The binder covered a patch of loops, an adjoining helix and a strand residue on a putative NAD(P)H nitroreductase from Pseudomonadota. The loops offered small polar and hydrophobic side chains, while the helix and strand presented several charged ones.

Target sequence: MEAMEALTKRVSGSVLIDPAPDELELHSILSAAIRAPDHGRLRPWRFTVVRGAARQRLGELMAAAYKRRHPDATPAQIDKERGKPLRAPLLLVVAAKVDEHSNIPVIEQVLSAGAAAQNVMVAAFALGFGCAWKTGDAAYDPEIKSAFDLAPTDAIDGFLYLGSNASPPAPSAPLDPSDHVVEWPDQAS

The starting design was a 67-residue minibinder: MSAYMYLLNKEDILTDLVEEGRISLDEAKIRANQIMEAVEKAGLSQDEKDTILVVYEEVMEAVKARQ

A model of the two together, with the target as the first chain:
Amino acid sequence: MEAMEALTKRVSGSVLIDPAPDELELHSILSAAIRAPDHGRLRPWRFTVVRGAARQRLGELMAAAYKRRHPDATPAQIDKERGKPLRAPLLLVVAAKVDEHSNIPVIEQVLSAGAAAQNVMVAAFALGFGCAWKTGDAAYDPEIKSAFDLAPTDAIDGFLYLGSNASPPAPSAPLDPSDHVVEWPDQAS
Amino acid sequence: MSAYMYLLNKEDILTDLVEEGRISLDEAKIRANQIMEAVEKAGLSQDEKDTILVVYEEVMEAVKARQ
């Protein structure tokens, strides 16, 4: 797929079913991910692949995280959280391992991992897969971070859900970038 | 994928479509209700139905926020 086509047509996937990307396809997706700009060449990106029965394990961690933030949560609300990783055949957890002792600002390290996550989405789309980028309470939970060998100061940029689209994803309505673009004046007013 | 997970996912995606401007608010309501009709016919447990209802209510909140 042409690069401008992938960048301008990419949308979040539909219902995500098997097959997930195979080992070669996942390698291609991750090869694209690490092309993210990386100030200071810190390589802050951390990728964890979650599939098979490991998705149930992550689901229990997500349910526990939700209970800690929502003590009044109903059983149905907790079961919704528990089931989240089962919604796709593969998840890719994208995180920034932050070096606080670097002169590179923390936000730039997190942005580098975020750029890597976006590259995953574009590459998956170009290969004919669906992808959805989710966060929720789980992305900010210290126990979930610890389960992924992350410190509290590290960031989970997202849980990227990967699979085949069960139906063609709906296209996005065109957006006009001019709503968010201004020319900076060459003179103060 | 089980019928439960499929119907749950179909409902959940409607929130994304509403938030991303990929579906009209009226069509989102219609589809959300059609999925709940299918849930009643699918032979699901009450716990499974209750979980999908949580997701349905989130779709309806996303619609309400954009009126």

All structures here were modelled and all binding effects predicted from them, with nothing measured.

At the start, the binder's first helix lay across target Ser14, Val15, Leu86 and Arg87, and its Asp12 and Asp16 formed salt bridges with target Arg87 and Lys134, respectively. In the following loop, binder Arg22 reached the backbone of target Ser12 and Ala170. The third helix rested against target Ala76, Gln77, Asp79 and Lys80. Each mutant was made from the current lead, meaning the best design up to that point.

The methionine 5 to glutamate mutant was predicted to bind far less avidly than the starting design. Binder Met5, in the first helix, had rested against target Leu86 and Arg87. Glutamate found no steady partner despite the nearby arginine, and binder Ile13 also lost touch with target Val15. This spot probably suited a flexible hydrophobic chain better than a charge.

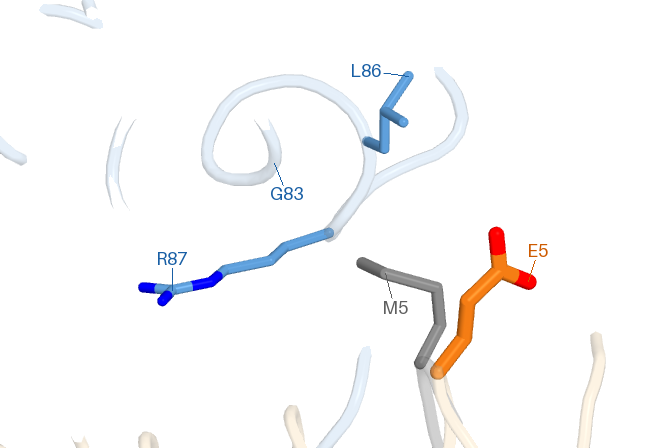
Methionine 5 to glutamate near target Gly83, Leu86 and Arg87, with the old side chain gray, the new one orange and target residues blue. Here and below, any dashes link polar atoms that lie close in one sampled model; the text goes by what most predictions agree on, which may be fewer bonds.

The next swap was lysine 10 to glutamine, and here predicted binding fell. Binder Lys10, also in the first helix, had only grazed target Val15, and glutamine made no lasting contact, yet the pose shifted. Binder Met1 left target Val15 and Ile17 for Leu86, binder Met5 lost that leucine, and binder Tyr4 gained a hydrogen bond to target Asp79. The local contacts did not explain the movement.

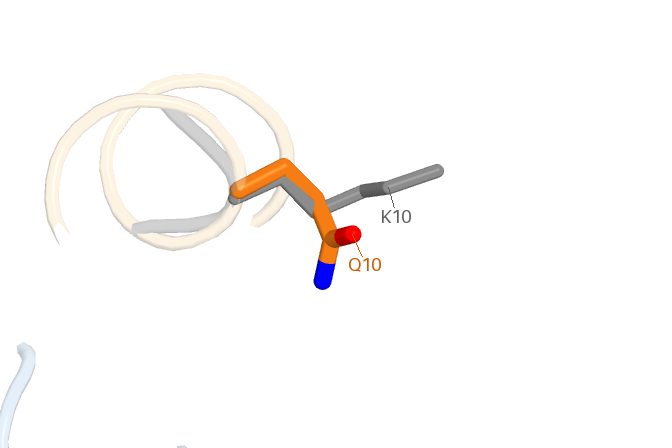
Lysine 10 to glutamine, with the old binder laid onto the new pose and no target residue near enough to draw.

For the binder carrying aspartate 16 to methionine, modelled association was strongly disfavored relative to the current lead. The first helix traded its salt bridge with target Lys134 for contact with target Ser14. Farther away, binder Met1 and Tyr6 both came off target Val15, and Met1 also left target Ile17. Methionine against a small polar residue was apparently a poor substitute for a charge pair.

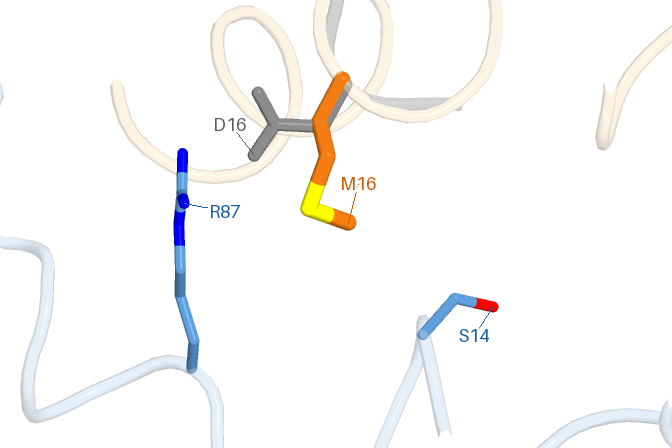
Aspartate 16 to methionine, shown with target Ser14 and Arg87.

Engineered into the current lead, valine 55 to leucine was expected to loosen binding greatly. Both side chains touched target Lys80 from the third helix, and the only contact lost was a distant one, between binder Arg22 and target Ala170. The longer leucine may have disturbed how the helix sat, although the contacts alone hardly accounted for so large a drop.

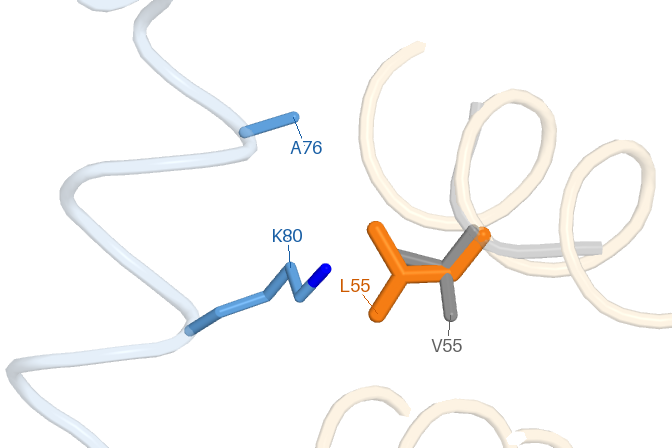
Valine 55 to leucine beside target Ala76 and Lys80.

Predicted affinity after tyrosine 6 to leucine, leucine 8 to isoleucine and arginine 22 to alanine stood about level with that of the current lead, so the starting design was retained. In the first helix, Leu6 kept only a trace of the tyrosine's contact with target Val15, while Ile8 engaged target Arg87 more fully. In the loop, Ala22 gave up the backbone hydrogen bonds to target Ser12 and Ala170, along with contact to Ser172. Either the binder's arginine mattered less than its contacts suggested, or the other swaps compensated.

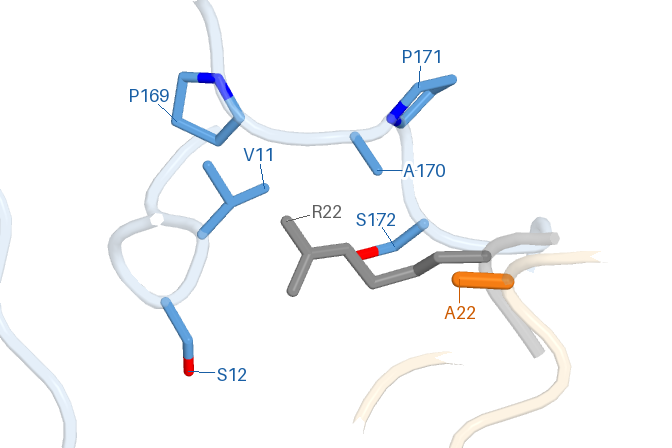
Arginine 22 to alanine, with target Val11, Ser12 and Pro169 through Ser172.

In terms of predicted binding, glutamate 20 to leucine made the binder far inferior to the current lead. Binder Glu20, late in the first helix, had only brushed target Ser12 and Ser172. The mutant could not be placed reliably on the target, leaving no new contacts to interpret. Those serines may have favored a hydrogen bond acceptor, which leucine lacks.

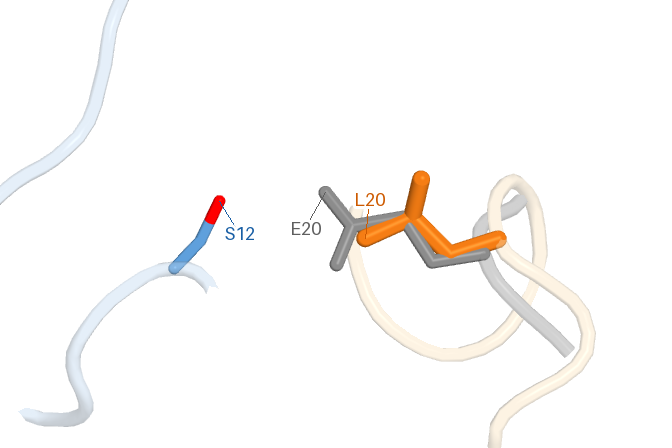
Glutamate 20 to leucine near target Ser12, overlaid on the earlier design's pose.

The mutant combining tyrosine 6 to lysine, aspartate 12 to glutamate and glutamate 58 to serine was expected to bind much less avidly than the current lead. The original binder residues had contacted target Val15, Arg87 and Lys80, respectively, the latter two through salt bridges. No dependable pose emerged. Serine could not have kept the third helix's charge pair, but the damage could not be assigned to any single swap.

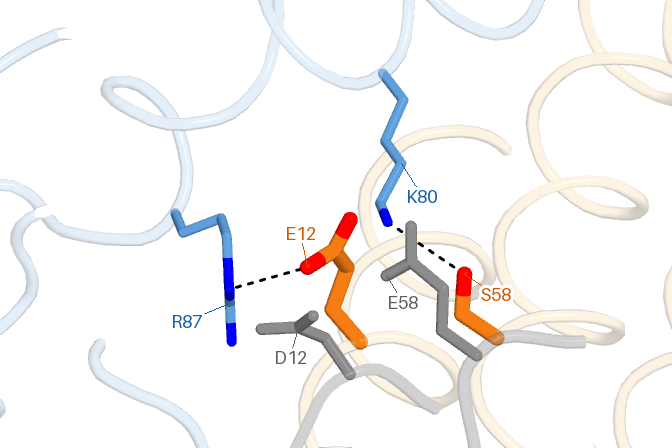
Aspartate 12 to glutamate and glutamate 58 to serine, with target Lys80 and Arg87.

Isoleucine 13 to phenylalanine, aspartate 16 to leucine and valine 55 to threonine came together, and here computed binding dropped sharply. Binder Ile13 had fitted against target Ser14 and Val15, binder Asp16 had paired with target Lys134, and binder Val55 had met target Lys80. The new arrangement was uncertain. Losing the aspartate had already been costly alone, and a phenyl ring might also have crowded the target loop.

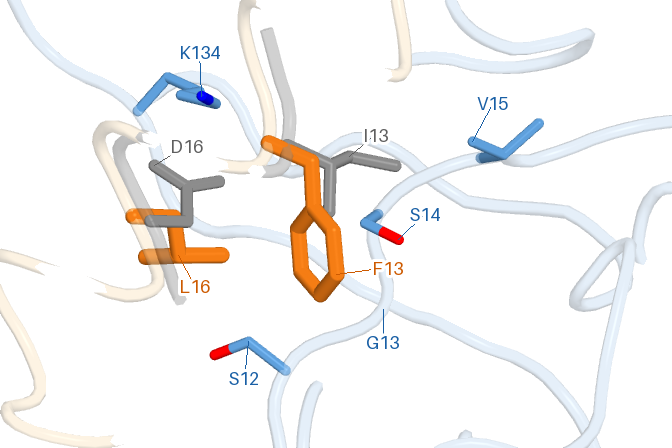
Isoleucine 13 to phenylalanine and aspartate 16 to leucine, with target Ser12 through Val15 and Lys134.

For the binder carrying valine 55 to alanine, predicted association was favored over the starting design, and this mutant became the current lead. Ala55 still touched target Lys80, which now also met binder Leu8 and Val54 and formed a salt bridge with binder Asp12. That aspartate no longer nestled against target Arg87. Given the leucine result, the likely lesson was size: a smaller residue at position 55 let both binder helices gather around the lysine.

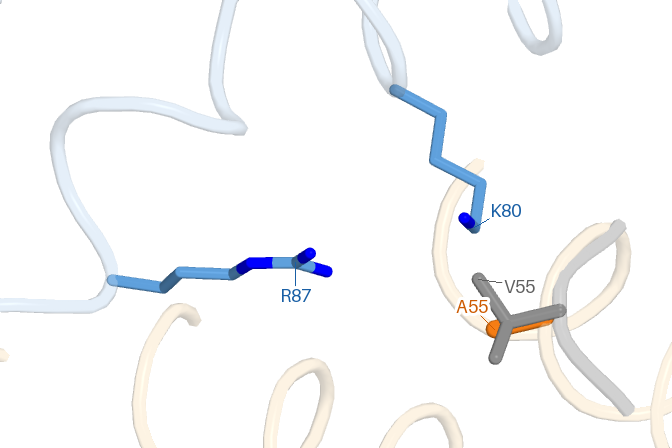
Valine 55 to alanine, shown with target Lys80 and Arg87.

Built into this Ala55 lead, isoleucine 13 to tyrosine, arginine 22 to histidine and valine 54 to serine greatly loosened modelled binding. Binder Ile13 had lain against target Ser14 and Val15, and binder Arg22 had spanned the target loops bearing Ser12 and Ala170. On the third helix, Val54 had covered target Ala76, Gln77 and Lys80. With no trustworthy placement for the mutant, tyrosine's bulk, histidine's shorter reach and serine's smaller nonpolar surface all remained possible causes.

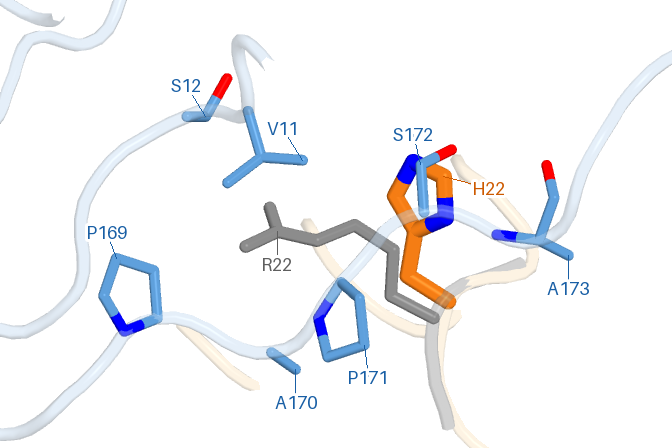
Arginine 22 to histidine on the earlier design's pose, with target Val11, Ser12 and Pro169 through Ala173.

Computed affinity after tyrosine 6 to glutamate, aspartate 50 to glutamate and alanine 55 to glutamine stood far below that of the current lead. Binder Tyr6 had leaned on target Val15, while in the third helix Asp50 had skimmed target Ala76 and Ala55 had sat against target Lys80. How the mutant docked was unresolved. Glutamine plausibly refilled the space that alanine had opened, though that swap was never tested alone.

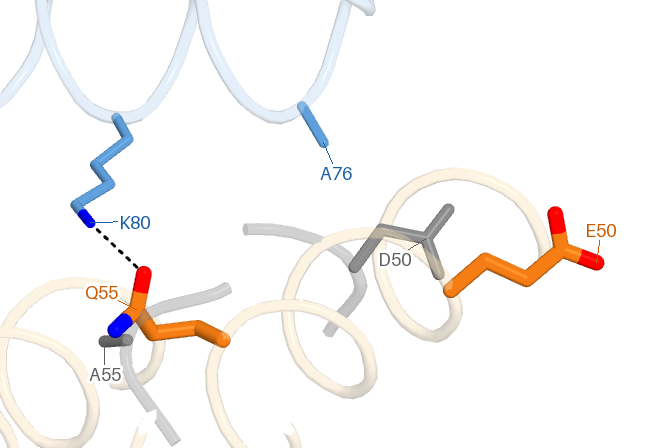
Alanine 55 to glutamine and aspartate 50 to glutamate, with target Ala76 and Lys80.

As a binder, the glutamate 20 to lysine mutant was predicted to be far inferior to the current lead. Like leucine before it, lysine gave no convincing bound arrangement. A hydrophobic and a positive replacement had now both fared badly, suggesting that the carboxylate mattered. Its faint contacts with target Ser12 and Ser172 did not explain the size of the effect.

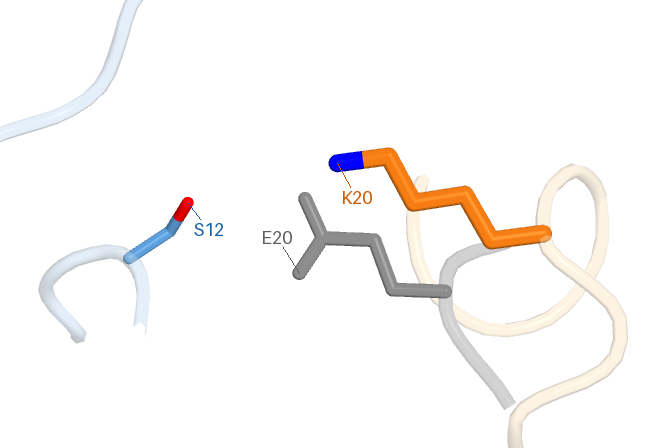
Glutamate 20 to lysine beside target Ser12.

The mutant with lysine 10 to glutamine, isoleucine 13 to valine and serine 24 to alanine was expected to bind more avidly than the current lead, and all three swaps were carried forward alongside Ala55. Binder Val13 kept the contacts with target Ser14 and Val15 using a smaller side chain. Binder position 10 still only grazed that valine, and loop position 24 had no steady target contact before or after. Since Gln10 alone had hurt the starting design, its effect was probably either outweighed or dependent on the surrounding sequence.

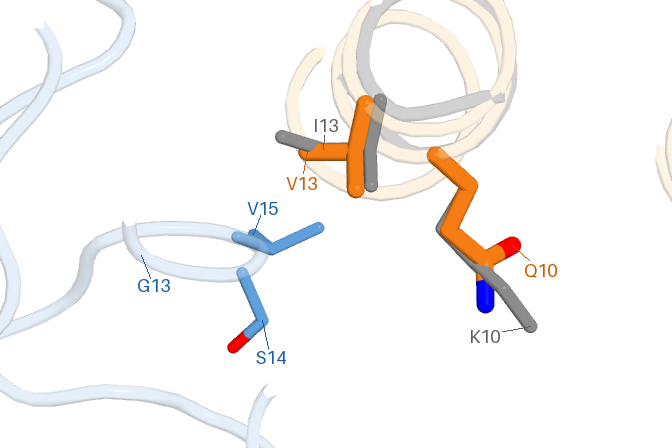
Isoleucine 13 to valine and lysine 10 to glutamine, with target Gly13, Ser14 and Val15.

Next came glutamate 20 to aspartate, arginine 22 to glutamate and glutamate 58 to glutamine, which together lowered predicted binding steeply. In the current lead, binder Glu20 now made a hydrogen bond to target Ser12, binder Arg22 bonded to the target backbone, and binder Glu58 paired with target Lys80. The mutant's position could not be established. Aspartate may have fallen short, glutamate could not replace arginine as a hydrogen bond donor, and glutamine lacked the charge for a salt bridge, so any of them could have contributed.

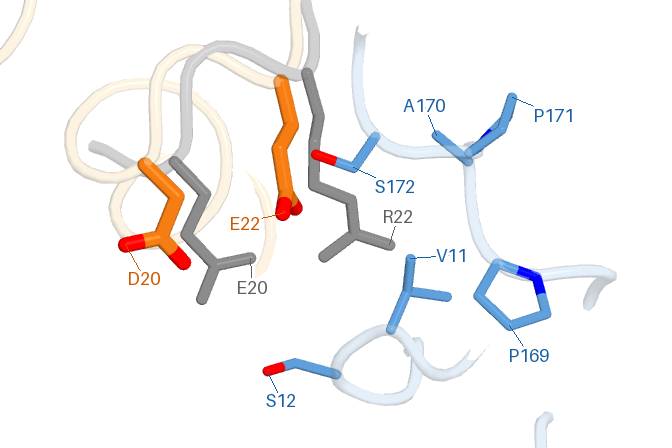
Arginine 22 to glutamate and glutamate 20 to aspartate on the earlier design's pose, with target Val11, Ser12 and Pro169 through Ser172.

With valine 13 to isoleucine, modelled association was disfavored relative to the current lead, so valine stayed. The restored isoleucine still touched target Ser14 and Val15, but binder Asn9, one helical turn away, lost its hydrogen bond to the backbone of target Arg87. This reversal isolated position 13 and supported giving valine some credit for the earlier gain. The extra carbon perhaps nudged the helix out of its best fit.

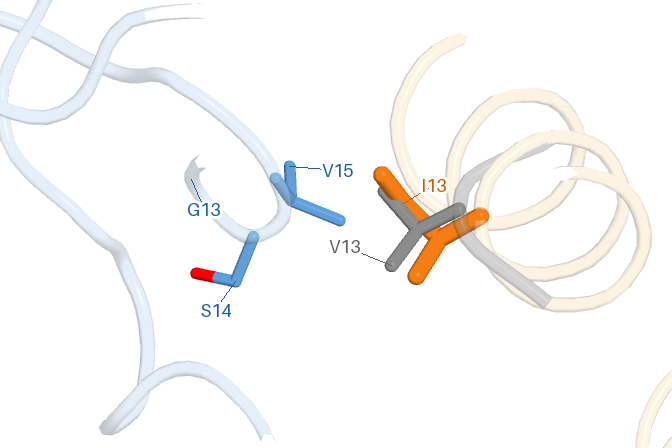
Valine 13 to isoleucine beside target Gly13, Ser14 and Val15.

Introduced into the current lead, leucine 8 to lysine, valine 54 to arginine and glutamate 58 to aspartate were predicted to weaken binding severely. All three original binder residues had contacted target Lys80, and no credible complex emerged without them. Adding positive charges around a lysine while shortening its acidic partner probably worked against the site, although the individual effects could not be separated.

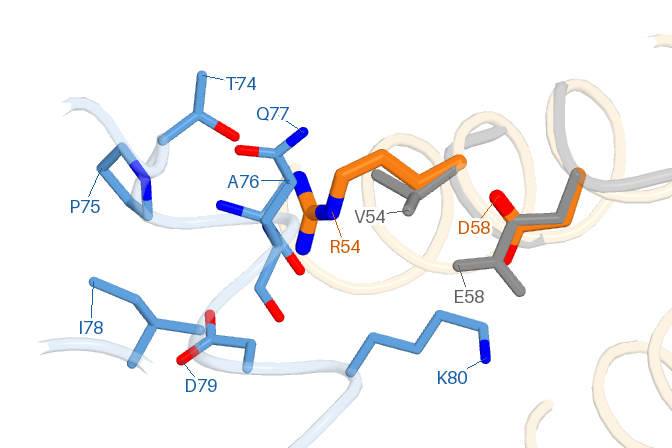
Valine 54 to arginine and glutamate 58 to aspartate on the earlier design's pose, with target Thr74 through Lys80.

Expected affinity after leucine 17 to proline, arginine 22 to leucine and alanine 55 to threonine stood far below that of the current lead. Binder Leu17 had made only glancing contact with target Ala170, binder Arg22 had hydrogen bonded to the target loops, and binder Ala55 had adjoined target Lys80. The mutant had no well-defined pose. Proline may have distorted the first helix, leucine could not supply arginine's hydrogen bonds, and threonine brought back a valine-like branch.

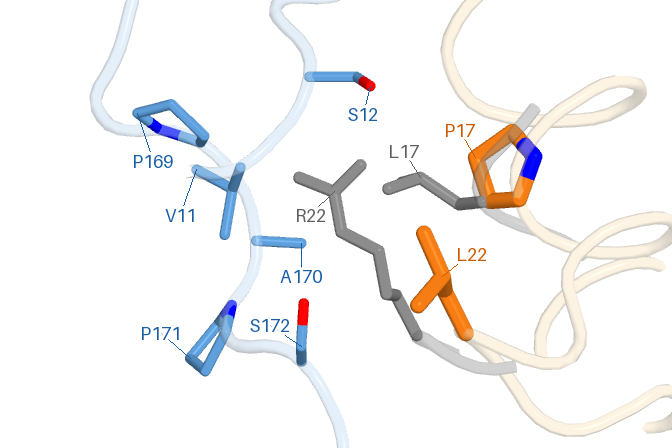
Arginine 22 to leucine and leucine 17 to proline, with target Val11, Ser12 and Pro169 through Ser172.

The best design overall carried lysine 10 to glutamine, isoleucine 13 to valine, serine 24 to alanine and valine 55 to alanine, and it was predicted to bind far better than the starting design.

Final sequence: MSAYMYLLNQEDVLTDLVEEGRIALDEAKIRANQIMEAVEKAGLSQDEKDTILVAYEEVMEAVKARQ

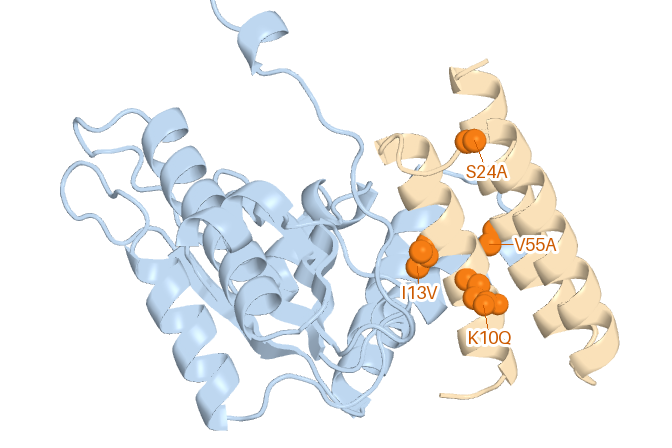
The whole final complex, with the target pale blue, the binder pale orange and side chains that differ from the start as orange spheres.

The predictions favored compact side chains at two binder positions: alanine at 55, facing target Lys80, and valine at 13, facing target Ser14 and Val15. Around that lysine, the preferred binder placed nonpolar Leu8 and Val54, small Thr51, and acidic Asp12 and Glu58. Single swaps also supported a hydrophobic methionine at 5 against target Leu86, aspartate at 16 opposite target Lys134, and glutamate at 20 near target Ser12. Binder Met1, Tyr6 and Asn9 covered target Val15, while Asn9 and Arg22 supplied hydrogen bonds to the target backbone, though none of these was tested alone and one combination lost Tyr6 and Arg22 at no clear cost. On the modelled evidence, the things to avoid were extra bulk at binder positions 13 and 55, a negative charge at 5, loss of the acids at 16 and 20 and, less certainly, positive charges around target Lys80.